An arginine on a strand of polynucleotide kinase, directly after an aspartate, puts opposite charges side by side at the site studied here. Nearby lie a loop tyrosine and a helix that mixes basic and nonpolar side chains. The binder was an antibody Fv. Its structures and the effects of changing it were all computed with a structural model, and remain plausible but untested predictions.

Target sequence: MKKHKTIFCDIDGTIFKYRKFETYKTTDPEVTDMARERLIDWRNRGHMIILTTARPEDYRAHTIKELASNGIPYDRLIMGIERGPRYLINDMDPGKPGIRAFAFNLNRDEGMSKVIIKEED

Starting Fv: VH: QVQLVQSGAEVKKPGASVKLSCKASGYSFTVHGIHWVRQAPGQSLEWLGWIKPESGKTQYSQKFQDRVTITRDTSARTSYMELSSLRSGDTAVYFCARGFNEEDVLGFAYWGKGTLVTVSS VL: DIQMTQSPDSLAVSLGERATINCKSSQSLFHKDLDVNLLAWYQQKPGQPPKVLIYWASKRESGVPDRFSASGSGTDFTLTISSLQAADVAVYYCHQSLQKPDTFGQGTKVEIK

The two are predicted to dock like this:
């Protein structure tokens, strides 16, 4: 049985090029390099994609429209995440070797061409 | 890869009931609603209802409300559709389907191959 | 319920020519919060489940050839195949998801002339 992974992925600066918050409703997003392709590949491999964003909850409909209009796949959308560093904390299985928490720090707007998620059984 | 694997063909007599299964794999089962849609030979598609697997909450087409029951078993990652008081007009291929994401506003991205139910005296 | 009516019921088109399918709903399909029409188009070949081509009236799903395009708003919607190929022989359905129950058009069979 293939192990499916959970991918937490930021939106602004990662999937879409950064824009100032006050301009979201008057500008169109631009997808960063390889972001759409990576997310589609991960969806096709059966990984769970959770998009996380500091955008406030009352922007949910607007955010859904931007994502779907640009063909960005996801399973869940979690909004209202605080700005600043995000920590992923996970246990390790004492009976099995292997890392269970990974993090990628990308330069703003550089895209996702270098993000590789290893496939493991 | 997202898959919806449906149970095998059924032959039933008028007045009987049928319970069909749709086993999901390759994605987070509880996140996505499951829709049931049928197609009589040479006819269009007809929506029967849907279930939100996380809550178990259902909504049914009024036409079928008295005869259809949709359930799920979260541990088996399976949805079931039961149709009672069968009549010859219920002869159809029965599909299960899933949307693109938890918002469920883009149509049905993934379909099972369908289960033929034949009702004959 | 929202009634969905497609025209024509069947369509014969020469290879490389344009095929046009219309779908009319009995009520507007516009979703005010999303600012889009909740109308999808599917292709179905014999013995297969439907395959989504278009969502939100005009947005082509990933992997769908660009000869497929769609437009429309409110109650009137159109699917166009700009240059018909042999692989496009199928039945096409429109689908509204604005109001439960979801409803589908009766289908349009597209054939090579």
């Amino acid at each position: 049985m293939k192990k499916h992974k959970t991918i937490f992925c930021d939106i602004d600066g990662t999937i879409f090029k950064y824009r100032k918050f006050e301009t979201y409703k008057t500008t169109d997003p631009e997808v960063t390099d390889m972001a759409r392709e990576r997310l589609i590949d991960w969806r096709n491999r059966g990984h769970m994609i959770i998009l996380t964003t500091a955008r406030p909850e009352d922007y949910r409909a607007h955010t859904i429209k931007e994502l779907a209009s640009n063909g960005i796949p996801y399973d869940r959308l979690i909004m209202g995440i605080e700005r600043g560093p995000r920590y992923l904390i996970n246990d390790m299985d004492p009976g099995k070797p292997g890392i269970r928490a990974f993090a990628f720090n990308l330069n703003r707007d550089e895209g996702m061409s270098k993000v590789i998620i290893k496939e493991e059984d | 890869q997202v898959q919806l694997v449906q149970s095998g063909a059924e032959v039933k007599k008028p007045g009987a009931s049928v319970k069909l299964s749709c086993k999901a794999s390759g994605y987070s089962f509880t996140v996505h609603g499951i829709h049931w849609v049928r197609q009589a030979p040479g006819q269009s598609l007809e929506w029967l209802g849907w279930i939100k697997p996380e809550s178990g909450k259902t909504q049914y087409s009024q036409k079928f409300q008295d005869r259809v029951t949709i359930t799920r078993d979260t541990s088996a990652r399976t949805s079931y559709m039961e149709l009672s008081s069968l009549r010859s007009g219920d002869t159809a291929v029965y599909f299960c389907a899933r949307g693109f994401n938890e918002e469920d506003v883009l149509g049905f991205a993934y379909w099972g191959k369908g289960t033929l139910v034949t009702v004959s005296s | 319920d929202i009634q969905m009516t497609q025209s024509p019921d069947s369509l014969a088109v020469s290879l490389g020519e344009r095929a046009t399918i219309n779908c009319k709903s009995s009520q507007s399909l516009f979703h005010k919060d999303l600012d889009v029409n909740l109308l999808a188009w599917y292709q179905q070949k014999p013995g297969q489940p439907p395959k989504v081509l278009i969502y939100w009236a005009s947005k082509r799903e990933s992997g769908v050839p660009d000869r497929f395009s769609a437009s429309g708003s409110g109650t009137d919607f159109t699917l166009t195949i700009s240059s018909l190929q042999a692989a496009d022989v199928a039945v096409y359905y429109c689908h509204q998801s604005l109001q439960k129950p979801d409803t589908f058009g009766q289908g349009t069979k597209v054939e090579i002339k």

The prefixes H: and L: mark the heavy and light chains, and residues without a prefix belong to the target. Numbering runs sequentially along each chain. At the start, CDR-H3 lay against the Tyr74 to Leu77 segment, while CDR-L1 and CDR-L2 covered the helix carrying Ile64, Lys65 and Ala68. Each step was compared with the parent sequence, meaning the best design up to that point.

The first step was H:E103D/L:D35E. In CDR-H3, H:Glu103 had formed a salt bridge with Arg60 and rested against Ile64 and Tyr74. In CDR-L1, L:Asp35 had engaged Lys65 through packing, a salt bridge and a backbone hydrogen bond. Predicted affinity increased, and both substitutions entered the parent sequence. H:Asp103 kept the earlier contacts and added a hydrogen bond to Tyr74, whereas L:Glu35 kept only the salt bridge. The shorter acid may fit better between Arg60 and Tyr74, but neither substitution was tested alone.

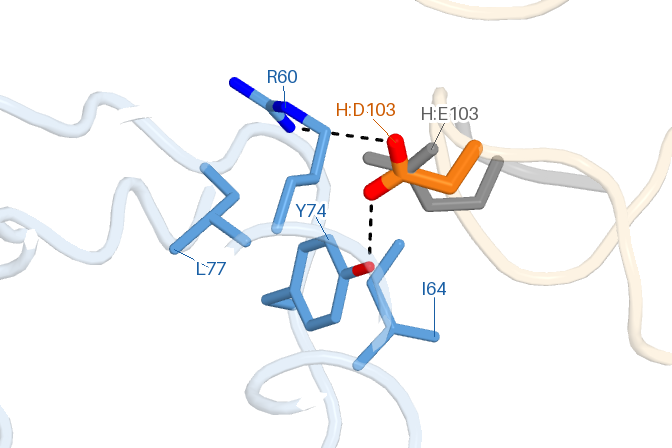
H:E103D beside Arg60, Ile64, Tyr74 and Leu77, with the old side chain in gray, the new one in orange and target residues in blue. In every panel, a dashed line is a polar contact in that particular model; the text follows the consensus of the predictions, so the two can differ.

H:G26S added a small side chain in CDR-H1, where the glycine had only grazed His4 and Gly46. It was predicted to strengthen binding and was carried forward. The serine itself just brushed Gly46, but elsewhere H:Tyr27 settled against His4, H:Glu102 gained a salt bridge with Arg60, and H:Gln1 made a main-chain hydrogen bond with Asn44. Serine is less flexible than glycine, so it may have acted indirectly by steadying the loop.

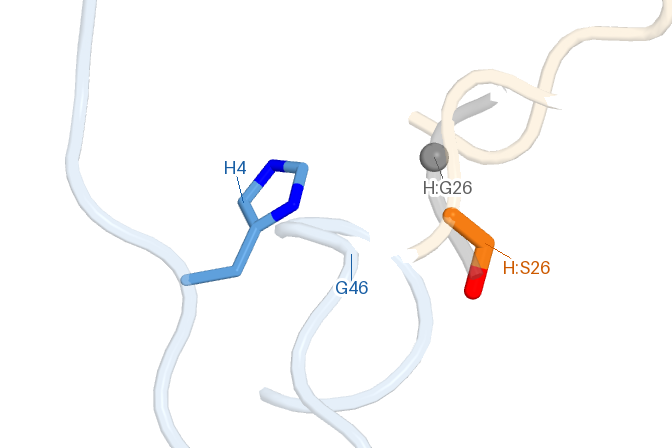
H:G26S with target residues His4 and Gly46.

L:E35I put a branched hydrocarbon in place of the glutamate that paired with Lys65. Predicted affinity decreased sharply, and the parent sequence was kept. The model could no longer place the Fv on the target with confidence, leaving no contacts to interpret. Both aspartate and glutamate had paired with Lys65 from here, so loss of the negative charge is a likely cause.

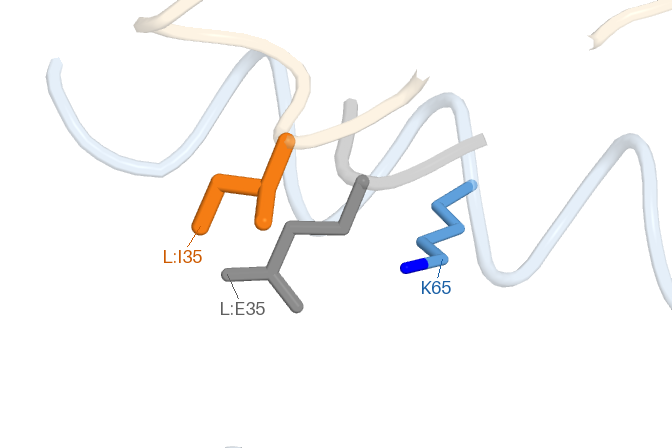
L:E35I with target residue Lys65.

Next came H:Y27L/L:K59S. H:Tyr27 in CDR-H1 had leaned on His4, and L:Lys59 in CDR-L2 had lain against Ser69 and hydrogen-bonded to its backbone. The pair was predicted to destabilize the complex considerably and was dropped. The leucine still reached His4, but the serine had no lasting contact. H:Phe100 gained packing on Pro73, while the H:Glu102 to Arg60 and L:Glu35 to Lys65 salt bridges disappeared, as did the contact of H:Asn101 with Asp75. Such scattered changes suggest that the Fv shifted, though either substitution could have been responsible.

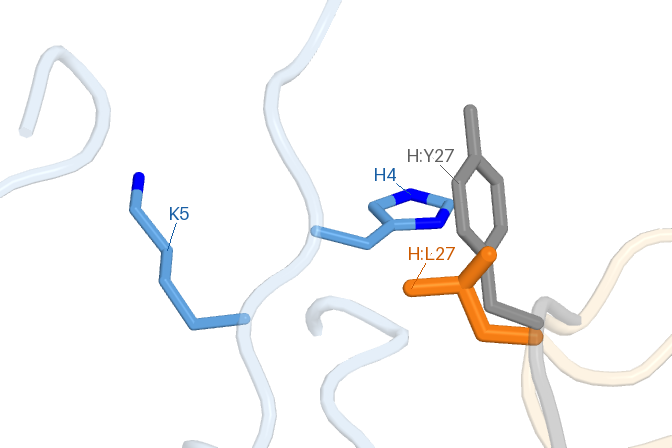
H:Y27L with target residues His4 and Lys5.

L:V36S replaced a CDR-L1 valine that had made only glancing contact with Lys65. This step was predicted to stabilize the complex, and it joined the parent sequence. The serine made no persistent contact of its own. However, L:Glu35 now packed against Lys65, L:Tyr55 against Ala68 and L:Ser62 against Ile40, while H:Tyr27 left His4. A smaller, polar residue may have let the light chain sit closer to the target.

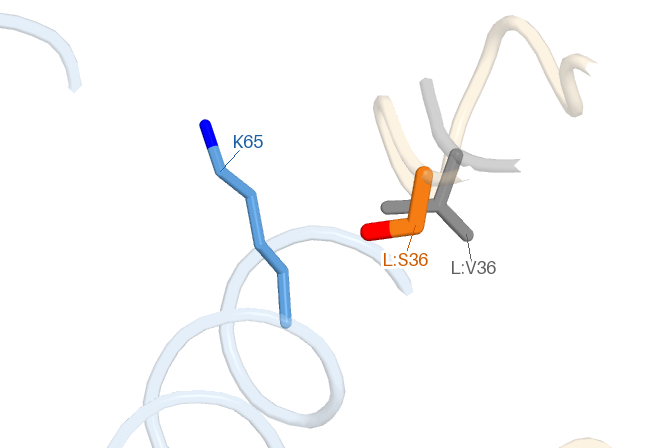
L:V36S with target residue Lys65.

H:E102D shortened a CDR-H3 acid by one methylene group. The glutamate had formed salt bridges with Arg60 and Arg76, packed on Arg76, and hydrogen-bonded to the backbone of Leu77, while its main chain paired with that of Asp75. The substitution was predicted to weaken binding greatly and was not retained. Aspartate preserved the main-chain bond and lay against Asp75 and Arg76, but the salt bridges and the Leu77 bond were gone, and L:Ser62 left Ile40. The charge was unchanged, so the carboxylate probably fell short of its partners.

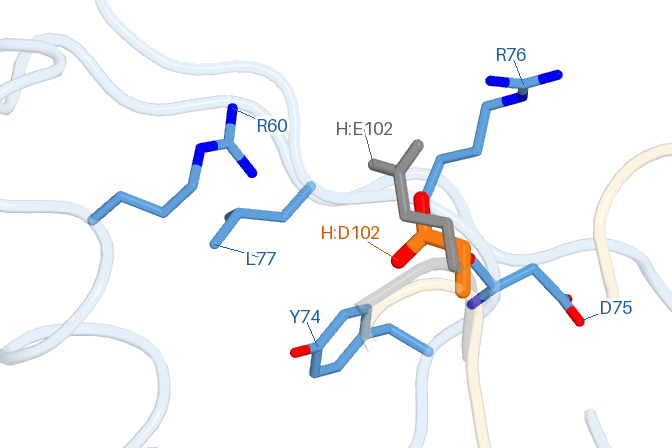
H:E102D among Arg60, Tyr74, Asp75, Arg76 and Leu77.

One position earlier, H:N101S altered an asparagine that rested on Tyr74 and Asp75. Predicted affinity decreased, so the asparagine stayed. Serine touched the same residues, and the contacts therefore do not explain the loss. The larger amide may simply fill this polar space better.

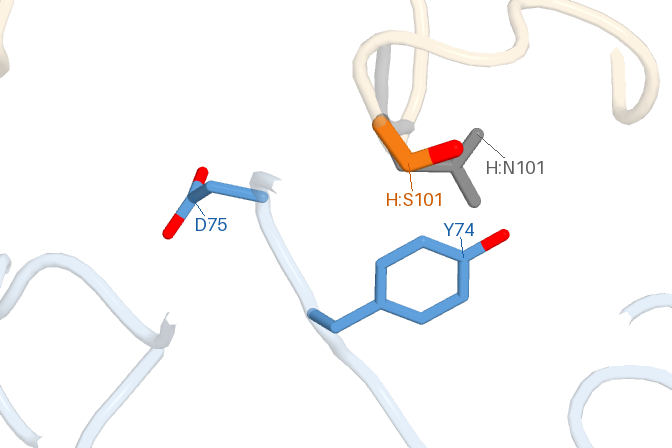
H:N101S with target residues Tyr74 and Asp75.

H:N101L/L:E35D gave that asparagine, beside Tyr74 and Asp75, a nonpolar replacement of similar size, and restored aspartate in place of the glutamate that packed and paired with Lys65. Together they were predicted to destabilize the complex severely, and neither was kept. No reliable binding arrangement emerged. L:Asp35 had been compatible with the starting complex, which casts suspicion on the leucine next to charged Asp75, but this step did not separate the effects.

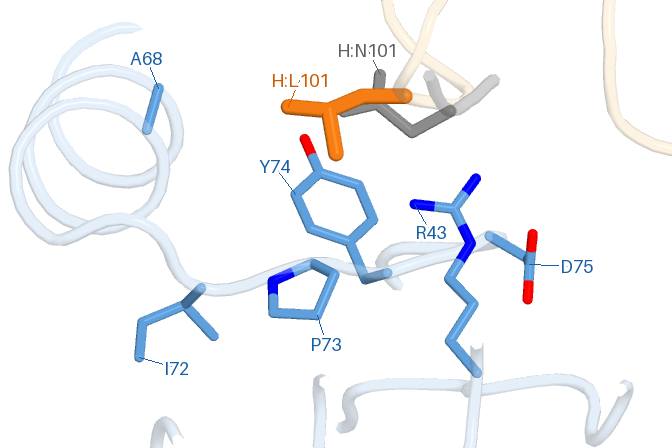
H:N101L with Arg43, Ala68, Ile72, Pro73, Tyr74 and Asp75.

H:S26T/H:V105P changed two lightly engaged residues: the CDR-H1 serine had skimmed His4, and the CDR-H3 valine had skimmed Ile64. A large decrease in predicted affinity followed, and the parent sequence stood. Threonine remained at the fringe, near His4 and Gly46, and proline made no consistent contact. These small differences do not account for the result. Proline could have distorted CDR-H3, although the branched threonine may also have contributed.

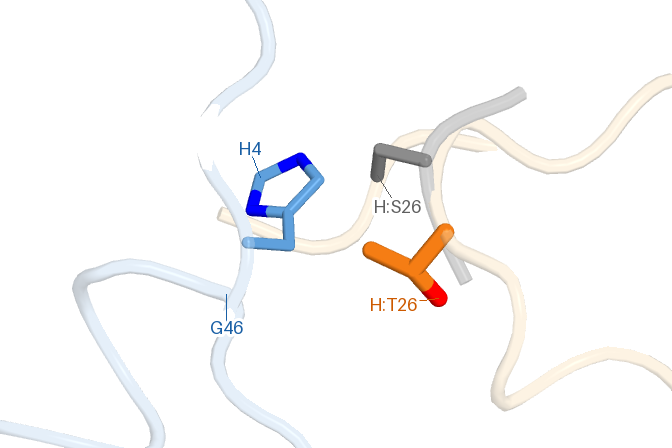
H:S26T with target residues His4 and Gly46.

H:S28D introduced a charge in CDR-H1, where the serine had packed against Met48. Predicted affinity was essentially unchanged, and the substitution was not adopted. The aspartate lost the Met48 contact and sat near the like-charged Asp75. That this mattered so little suggests an exposed position, where water could screen the repulsion.

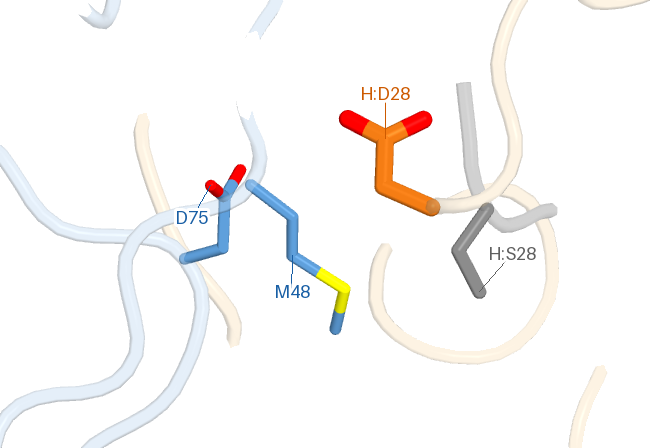
H:S28D with target residues Met48 and Asp75.

H:V31W greatly enlarged a CDR-H1 residue that had lain across Asp75 and Arg76. The predicted stability of the complex stayed about level, and the parent sequence kept its valine. Tryptophan packed on Arg76 alone, and the salt bridge from H:Glu54 in CDR-H2 to that arginine was lost. Whatever the ring gained may have been offset by the contacts it displaced.

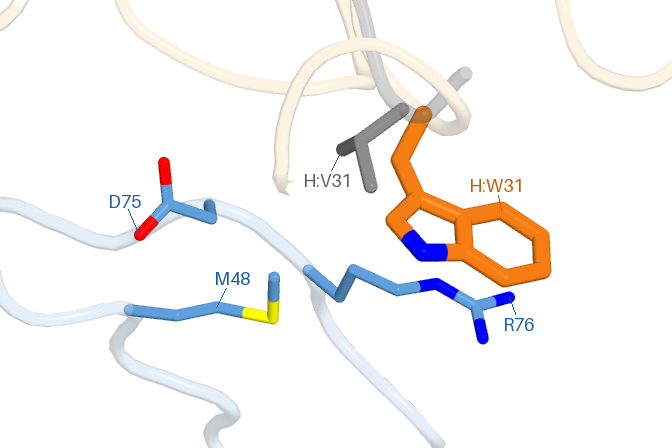
H:V31W with Met48, Asp75 and Arg76.

H:Y110R/L:S62D added opposite charges facing another helix. H:Tyr110 in CDR-H3 had scarcely reached Arg43, and L:Ser62 in CDR-L2 had rested on Ile40. The step was predicted to leave binding much as it was, and was not carried forward. The new arginine sat close to the like-charged Arg43, the aspartate still touched Ile40, and H:Ser28 lost Met48. This edge may be tolerant, or the two effects may have cancelled.

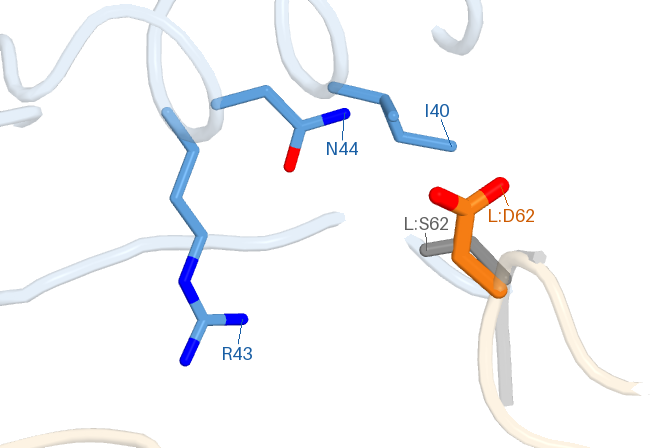
L:S62D with Ile40, Arg43 and Asn44.

H:L106P replaced the CDR-H3 leucine that covered Ala68. It was predicted to weaken binding drastically and was discarded. The model found no dependable placement for the Fv. An alanine leaves room on a helix for a partner's hydrophobic side chain, and proline probably both gave up that packing and constrained the loop's backbone.

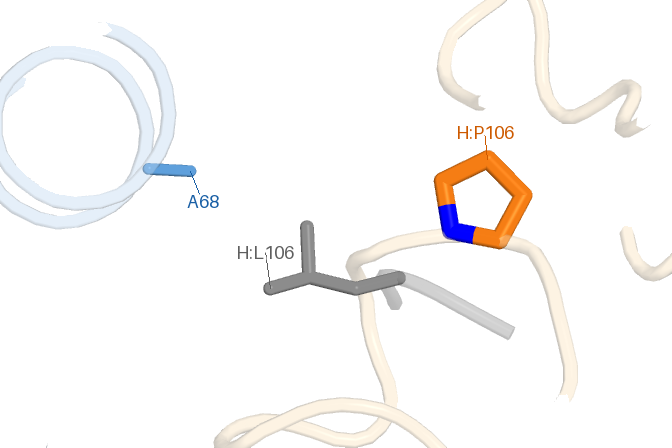
H:L106P with target residue Ala68.

H:V105N made the adjacent position polar, where valine had been in marginal contact with Ile64. Predicted affinity decreased, and valine was retained. Asparagine touched Ile64 just as lightly, so the contacts offer little explanation. Valine may help shape CDR-H3, or better suit the nonpolar surroundings.

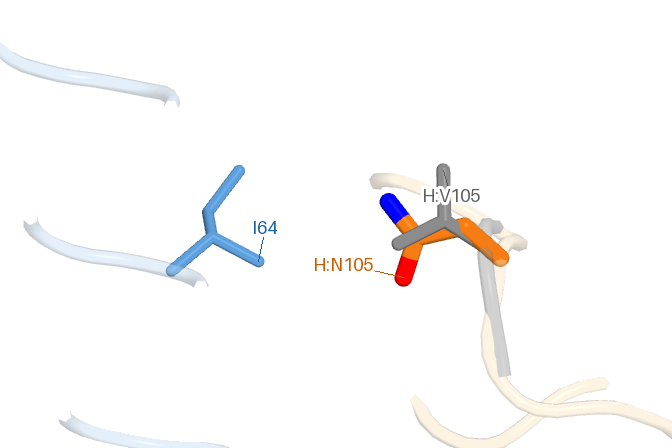
H:V105N with target residue Ile64.

H:N101A trimmed the asparagine lying on Tyr74 and Asp75 to a methyl group. The complex was predicted to be strongly destabilized, and the parent sequence was unchanged. Alanine kept Tyr74 but lost Asp75. Its neighbor H:Glu102 lost the Arg60 salt bridge and the Leu77 hydrogen bond, and L:Ser62 left Ile40, although H:Val31 gained Met48. Given the milder loss with serine, a polar side chain of asparagine's size may help hold H:Glu102 in position.

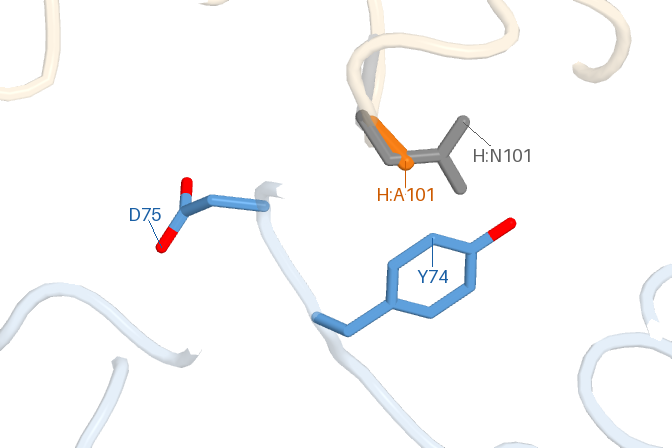
H:N101A with target residues Tyr74 and Asp75.

The best design overall carried H:G26S/H:E103D/L:D35E/L:V36S. Its predicted affinity was far higher than that of the starting Fv, and its interface was modelled with confidence.

Final Fv: VH: QVQLVQSGAEVKKPGASVKLSCKASSYSFTVHGIHWVRQAPGQSLEWLGWIKPESGKTQYSQKFQDRVTITRDTSARTSYMELSSLRSGDTAVYFCARGFNEDDVLGFAYWGKGTLVTVSS VL: DIQMTQSPDSLAVSLGERATINCKSSQSLFHKDLESNLLAWYQQKPGQPPKVLIYWASKRESGVPDRFSASGSGTDFTLTISSLQAADVAVYYCHQSLQKPDTFGQGTKVEIK

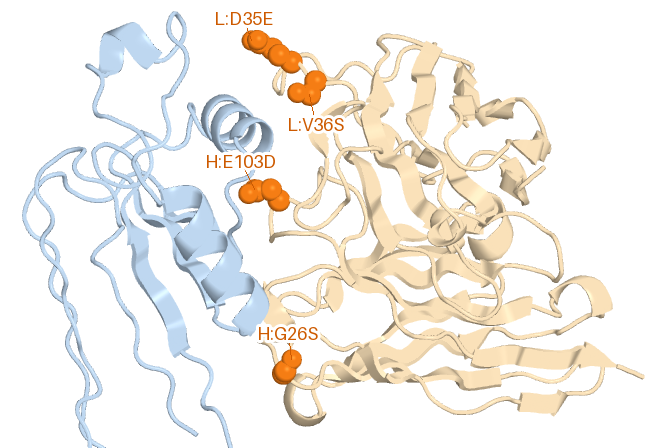
The whole final complex, with the target in pale blue, the binder in pale orange and side chains that differ from the start as orange spheres.

For this target, the predictions favored acids placed precisely against the basic residues. H:102 needed the reach of glutamate to span Arg60 and Arg76, and L:35 needed an acid facing Lys65. Aspartate at H:103 served Arg60 and Tyr74, though its benefit was seen only together with L:D35E. Asparagine was preferred at H:101, leucine at H:106 over Ala68, and valine at H:105, while serine suited the peripheral positions H:26 and L:36. The modelled interface also included H:His32 on Asp75, L:Leu34, L:Tyr55 and L:Trp56 along the Ile64 helix, and L:Glu61 on Arg43, none of which was varied. Added bulk at H:31 and added charge at the rim brought no predicted gain. The predictions argued against shortening H:Glu102, shrinking H:Asn101, putting a hydrocarbon at L:35, and introducing proline into this stretch of CDR-H3.